# Minibinder variants against a bacterial adenine-specific DNA methyltransferase

The target is a bacterial site-specific DNA-methyltransferase (adenine-specific).

Target sequence: MADIYYRPDKFTQDMVAQMQGNIKTDRSPEDLLFQVLLDWGVDLTLPVGRETIKGNEVFFVDGNALAACFAKNGEVTEDFCKELAKREPLRIVFRDAGFKDDSVKINIQQIFKLMSPHTEVKTI

Starting binder: ETIYRLFILVTEKDGKPVAVIAYSNLNKEENTFNYIKEIPVDFSDPPGYVYSEDITEEELKLFQ

The two are predicted to dock like this:
Amino acid sequence: MADIYYRPDKFTQDMVAQMQGNIKTDRSPEDLLFQVLLDWGVDLTLPVGRETIKGNEVFFVDGNALAACFAKNGEVTEDFCKELAKREPLRIVFRDAGFKDDSVKINIQQIFKLMSPHTEVKTI
Amino acid sequence: ETIYRLFILVTEKDGKPVAVIAYSNLNKEENTFNYIKEIPVDFSDPPGYVYSEDITEEELKLFQ
């Protein structure tokens, strides 16, 4: 028997090994969304929409079931989160770097507790 | 020319490292992740990183 037995996936395995040797430190919003979906066991085949809300890009997965905003540099503001809370997502994820400081982060959690109390707010 | 984004997450299933491979065209026309496969990988450390690259349709066929 020939070494061909290796082989429907060998090209892909070699390419993955090469990419692992070149770990990137910059992640795109799409990279972060992919990671969130896999980490949380969300079905990857669910529809993904994109909207811009108050200047921030927001992903919506399975309608409003999951909202994700990966904005950085303090760009997640209270006014923006009031608009997101009106969508009443079941879960929403932000980046910690999206909050200007801990005070803003606390205020945003309170916005969701008031305006969409069933929303689970996560930070990555 | 259509461009796709290839995603590879190295993670752990049943205590063994695997790479989960998917693609999307997150332009306006196709808004889903499309699973391709999971393959075993030989890692000593650690899962949880996403590797990604923009690829052509011809390149995408090499993973399918």

All structures and binding outcomes described here are computed, not measured.

## Step 1: Y to W at position 49

Binder Y49, in strand 4, only grazes target R27. The predicted interaction is essentially unaffected by the mutation, so the starting design remains the incumbent, the best so far. W49 lies against target Q20 and I23, and binder D45 gains a hydrogen bond to Q20, without evident benefit.

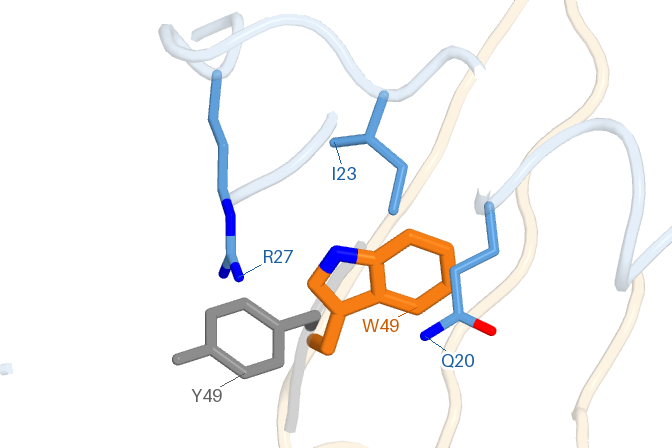
Y to W at position 49, with the old side chain gray, the new one orange, and target Q20, I23 and R27 blue. Here and below, any dashes link polar atoms that lie close in one sampled model; some don't hold up in repeat predictions, and the text doesn't count them.

## Step 2: I to V at position 8, I to G at 21, F to D at 33, F to Y at 43

Binder I8 contacts target V16 and M19, I21 brushes target T12 and V16, and F43 meets target Q20. Loop residue F33 rests on target L33, F34, L37 and L44. For this binder, the mutations are predicted to hinder binding. No reliable pose emerges. Placing a charge against a hydrophobic patch at position 33 is a plausible cause, though not isolated.

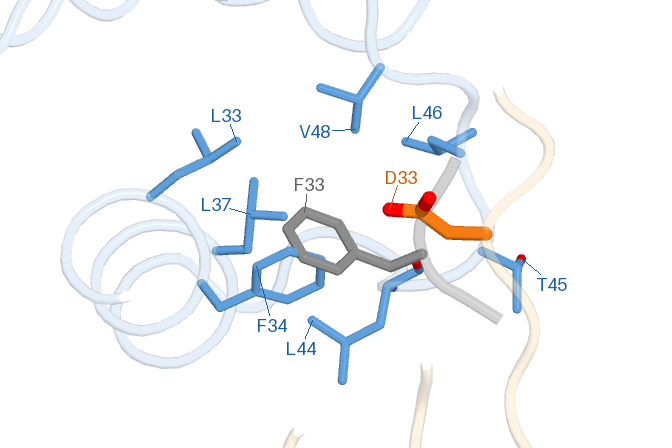
F to D at position 33, near target L33, F34, L37 and L44.

## Step 3: I to T at position 21, A to V at 22, F to W at 33, V to K at 41

Binder A22 touches target F34, F33 covers the hydrophobic patch, and I21 and V41 skim target V16. The variant is expected to bind the target worse. Its placement is uncertain, so crowding by the larger residues at 22 and 33 is only a possibility.

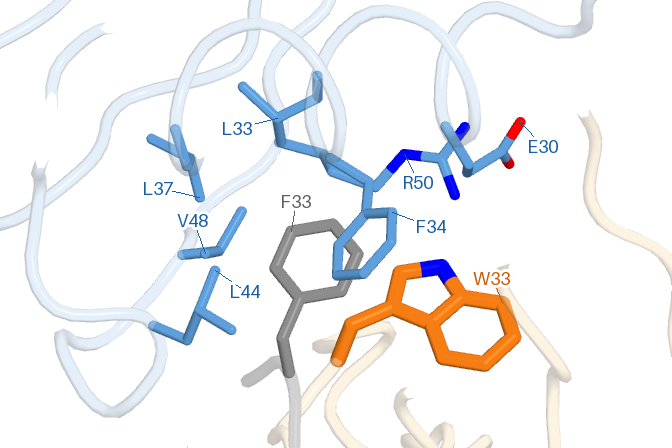
F to W at position 33, overlaid on the incumbent's pose near target L33, F34, L37 and L44.

## Step 4: V to N at position 50

Binder V50, in strand 4, sits against target D31, F34 and Q35. The modelled interaction is largely undisturbed, and the incumbent stays. N50 contacts target R27 and D31 and hydrogen-bonds to the latter's backbone, perhaps offsetting lost hydrophobic contact.

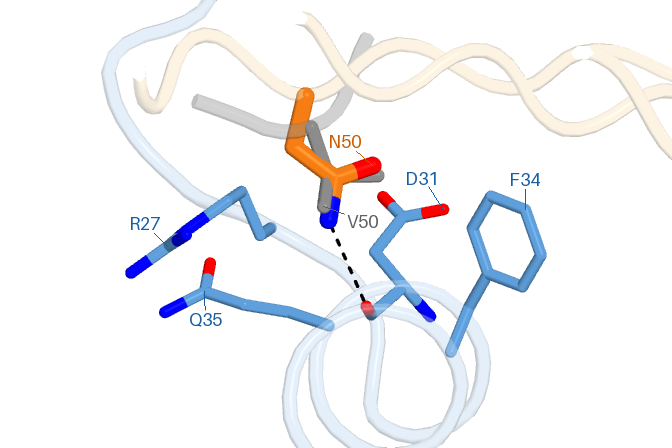
V to N at position 50, with target R27, D31, F34 and Q35.

## Step 5: L to A at position 26

Binder loop residue L26 leans on target E30. The computed verdict is roughly unchanged binding, and L26 is retained. A26 has no stable contact, while binder Y51 picks up target K24. The leucine's contact appears dispensable.

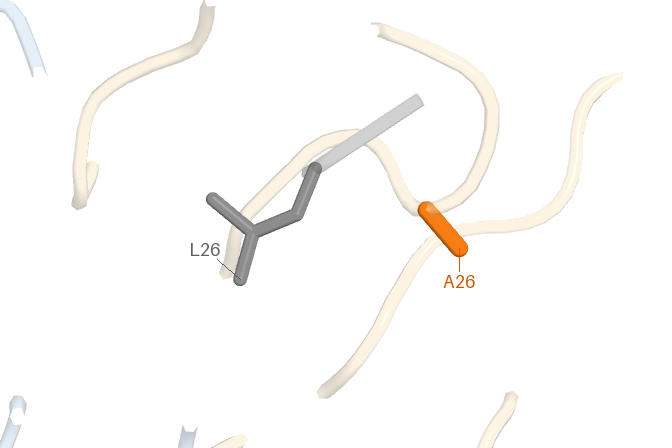
L to A at position 26, with the old binder overlaid on the new pose.

## Step 6: V to R at position 20, I to Q at 21, V to L at 41, Y to E at 49

Binder V20, in strand 2, contacts target L38, whereas I21, V41 and Y49 hardly reach the target. The predicted interaction suffers. No dependable complex is obtained. Arginine may suit the nonpolar contact at position 20 poorly, but the four effects cannot be separated.

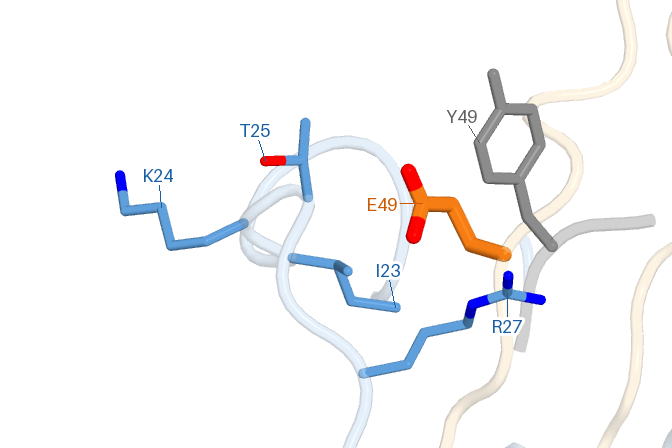
Y to E at position 49, near target I23, K24, T25 and R27.

## Step 7: R to L at position 5

Binder R5, in strand 1, forms a salt bridge with target D31. This mutation hinders predicted binding. The variant cannot be placed reliably, suggesting that the charge pair, which leucine cannot make, helps anchor the binder.

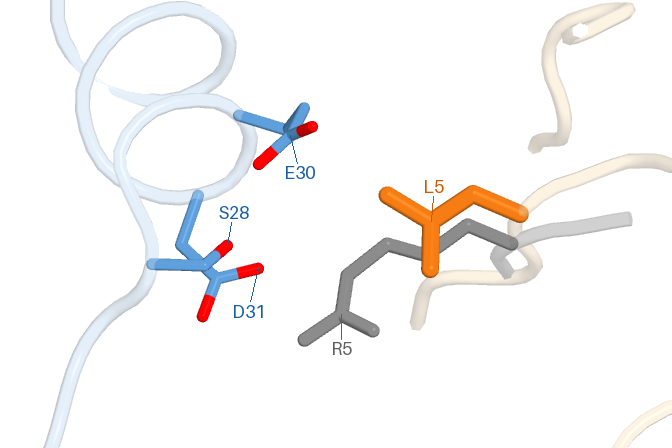
R to L at position 5, overlaid on the incumbent's pose beside target S28, E30 and D31.

## Step 8: N to L at position 31

Binder loop residue N31 shares a backbone-to-backbone hydrogen bond with target V48. The mutation is predicted to make the design bind far better, and the variant becomes the incumbent. L31 packs against target E30, V48 and F59. Burying this largely nonpolar surface probably outweighs the lost hydrogen bond.

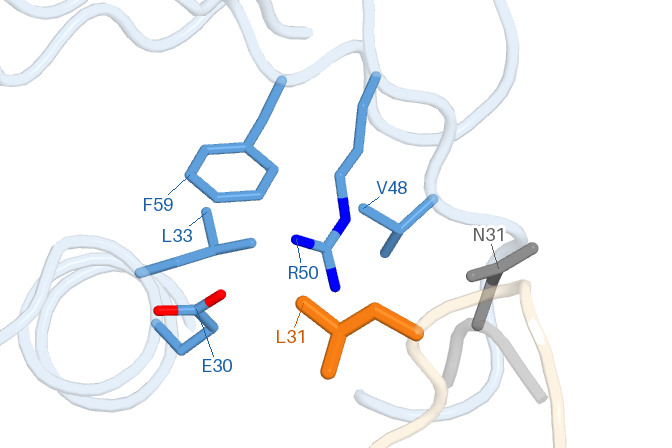
N to L at position 31, with target E30, V48 and F59.

## Step 9: L to D at position 31, K to A at 37, V to N at 50, Y to F at 51

Binder L31 contacts target E30, V48 and F59, and K37 forms a salt bridge with target D9. Binder V50 touches target D31 and Q35, and Y51 meets target M19. With these mutations, the modelled interaction is severely undermined.

The pose shifts and the salt bridge disappears. The aspartate at 31 trades side-chain packing for the backbone bond to target V48. Binder N50 bonds to the backbone of target D31, and F51 contacts target M19 and Q20. Losing the leucine likely contributes, given step 8, whereas N50 alone is tolerated in step 4.

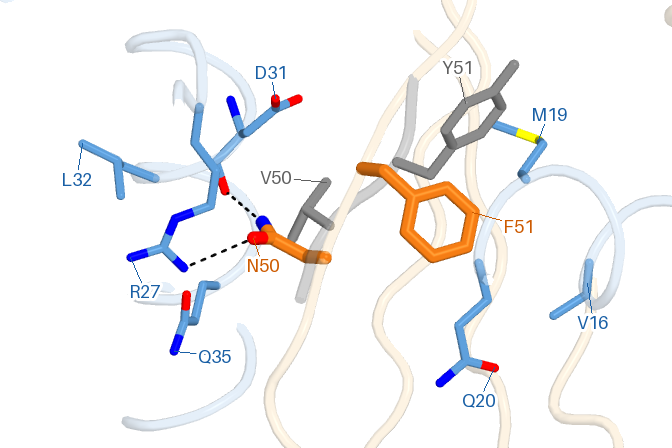
V to N at position 50 and Y to F at 51, near target M19, Q20, D31 and Q35.

## Step 10: D to F at position 42

Binder loop residue D42 has no persistent target contact. The verdict is reduced predicted binding. F42 reaches target Q13 and binder V10 gains contact with target Q20, so the contacts do not explain the decline.

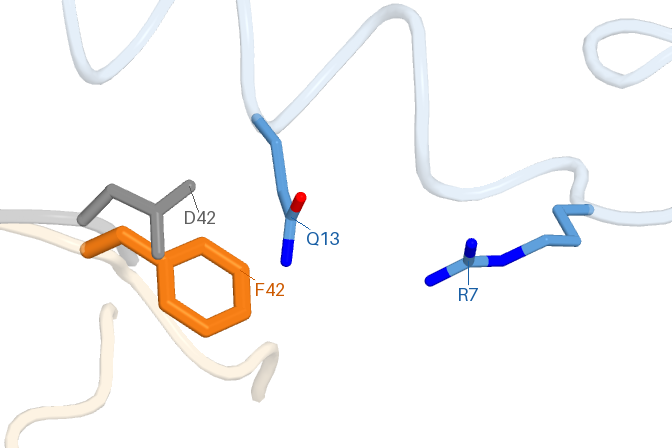
D to F at position 42, with target R7 and Q13.

## Step 11: V to F at position 10

Binder V10, in strand 1, lightly touches target V16. The computed interaction benefits, and F10 joins L31 in the incumbent. The ring spans target V16, Q20 and I23, probably covering surface that valine is too short to fill. Among other adjustments, binder L6 replaces I8 against target M19, and the binder's G48 backbone bonds to target Q35.

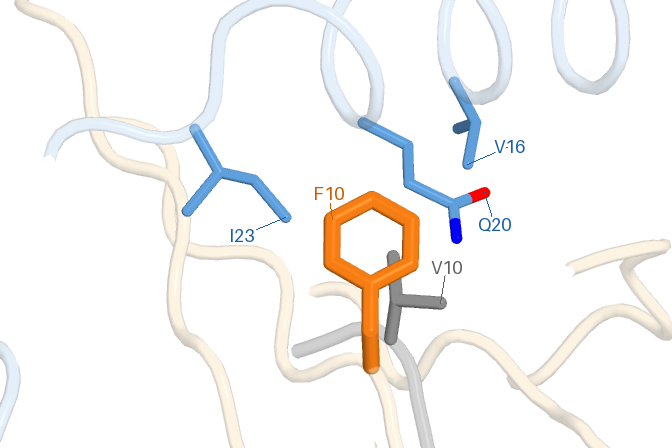
V to F at position 10, with target V16, Q20 and I23.

## Step 12: L to E at position 6, F to S at 7, V to T at 41, V to S at 50

Binder L6 contacts target M19, and V41 grazes target V16. Binder F7 and V50 together cover target E30, D31, F34 and Q35. The set is predicted to hinder binding greatly. No trustworthy pose results. Replacing several hydrophobic side chains with polar ones may strip the interface or destabilize the binder's sheet.

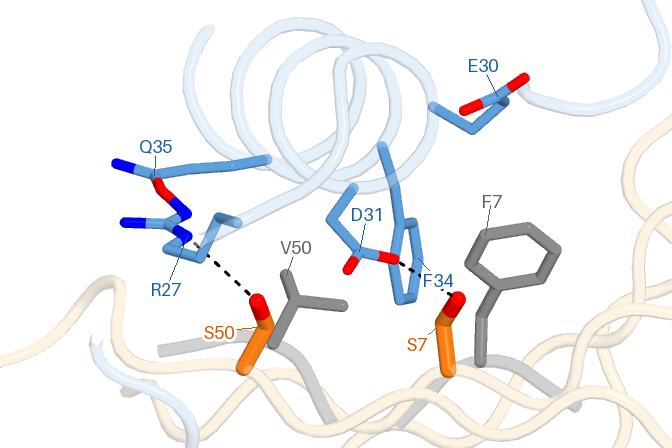
V to S at position 50 and F to S at 7, near target E30, D31, F34 and Q35.

## Step 13: E to M at position 30

The binder's own E30, in a loop, skims target P47 and V48. The mutation is expected to make the design bind worse. M30 rests on target P47, and binder L31 gains a backbone hydrogen bond with target V48. These gains leave the result unexplained.

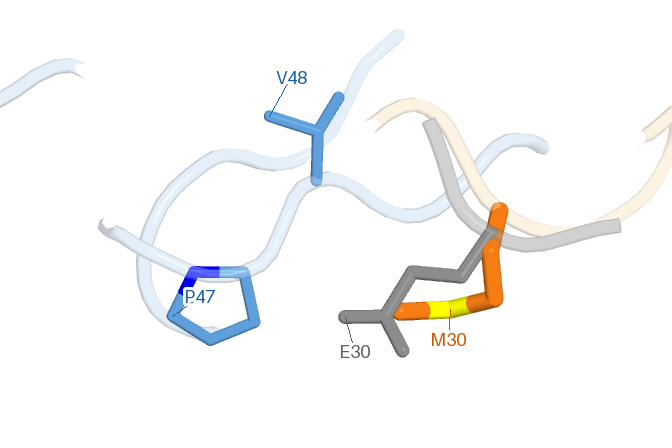
E to M at position 30, with target P47 and V48.

## Step 14: F to Y at position 10

Binder F10 lies across target V16, Q20 and I23. The predicted interaction is essentially undisturbed, and F10 stays. Y10 preserves the packing and adds hydrogen bonds to the backbone of target V16 and Q20, suggesting that the shared ring is what matters.

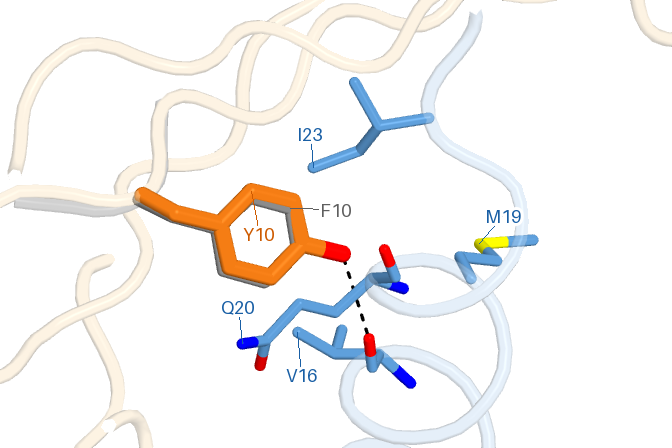
F to Y at position 10, with target V16, M19, Q20 and I23.

## Step 15: D to N at position 42

Binder D42 now sits at the edge of target Q20. The modelled verdict is about unchanged binding, and the mutation is not kept. N42 makes the same marginal contact, so charge loss alone is unlikely to explain step 10.

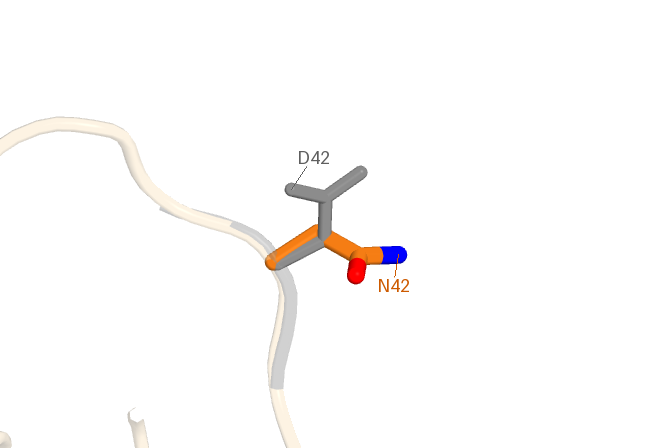
D to N at binder position 42.

## Step 16: F to K at position 43, S to I at 44, D to S at 45, Y to A at 49

Binder F43 contacts target Q20 and Y49 contacts target I23, while loop residues S44 and D45 have no steady partner. The predicted interaction benefits, and all four mutations enter the incumbent. The K43 backbone hydrogen-bonds to target Q20, which I44 and S45 brush. A49 still meets target I23, while binder L62 loses target F11. The loop may fit better around Q20, but no single mutation can be credited.

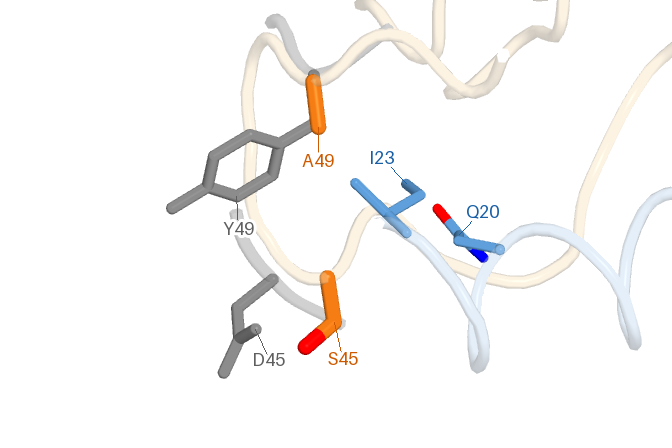
Y to A at position 49 and D to S at 45, with target Q20 and I23.

## Step 17: I to Y at position 21, P to I at 46, Y to Q at 51, L to V at 62

Binder I21 grazes target V16, and P46 has no stable contact. Binder Y51 covers target M19, N22 and I23, while helix residue L62 touches target M15 and bonds through its backbone to target T12. These mutations strongly hinder modelled binding.

The pose shifts. Y21 reaches target F11, but I46 and Q51 make only glancing contacts and V62 none that persist. Binder L6, I8 and I39 also lose contacts. Weaker packing along the target's T12 to M19 stretch is a likely collective cause.

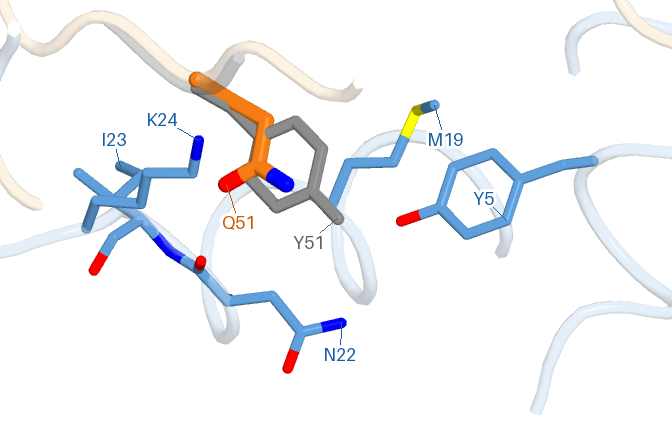
Y to Q at position 51, near target M19, N22 and I23.

## Step 18: F to M at position 7, L to M at 9, L to Y at 31, G to E at 48

Binder F7 and L9 pack along the target helix around F34, L31 contacts target E30 and V48, and the G48 backbone bonds to target Q35. The variant is predicted to bind far worse. It has no reliable pose. Reshaping several fitted contacts at once may be responsible.

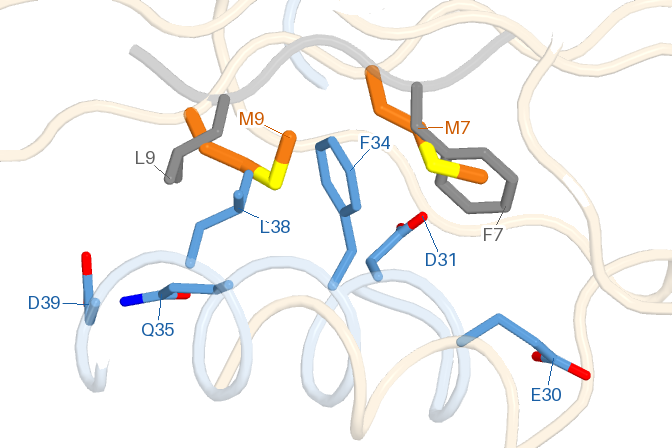
L to M at position 9 and F to M at 7, overlaid on the incumbent's pose near target D31, F34 and L38.

## Final design

The best design is the step 16 variant, with far better predicted binding than the start. It carries L31, F10, K43, I44, S45 and A49.

Final binder: ETIYRLFILFTEKDGKPVAVIAYSNLNKEELTFNYIKEIPVDKISPPGAVYSEDITEEELKLFQ

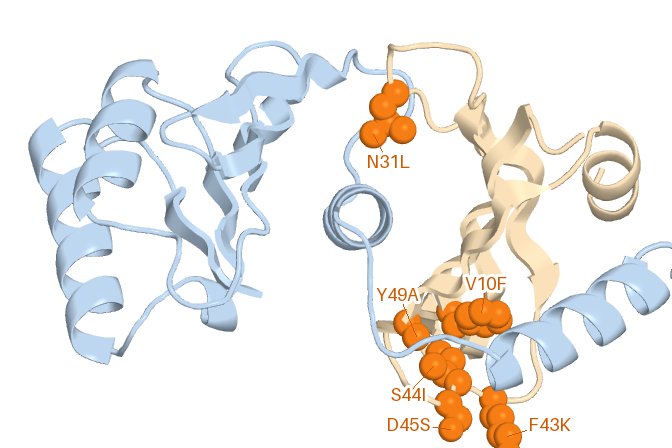
The final complex, with the target pale blue, the binder pale orange, and side chains that differ from the start as orange spheres.

## What the predictions favor

The predictions favor a largely hydrophobic binder face against the target's helices. Binder F7, L9, V20, A22 and F33 cover the region around target F34 and L38, while binder L6, I8, I39, Y51, L62 and F63 line the stretch from target T12 to I23. Most of these roles are inferred from contacts and combined mutations.

The clearest preferences are for leucine at binder position 31 beside target V48, an aromatic ring at 10 over target V16, Q20 and I23, and arginine at 5 opposite target D31. K43, I44, S45 and A49 are favored as a group, and positions 26, 49 and 50 tolerate some change.

The predictions disfavor phenylalanine at 42, methionine at 30, and combinations that put polar or reshaped side chains into the central hydrophobic contacts. Extra contacts or hydrogen bonds alone do not reliably improve computed binding.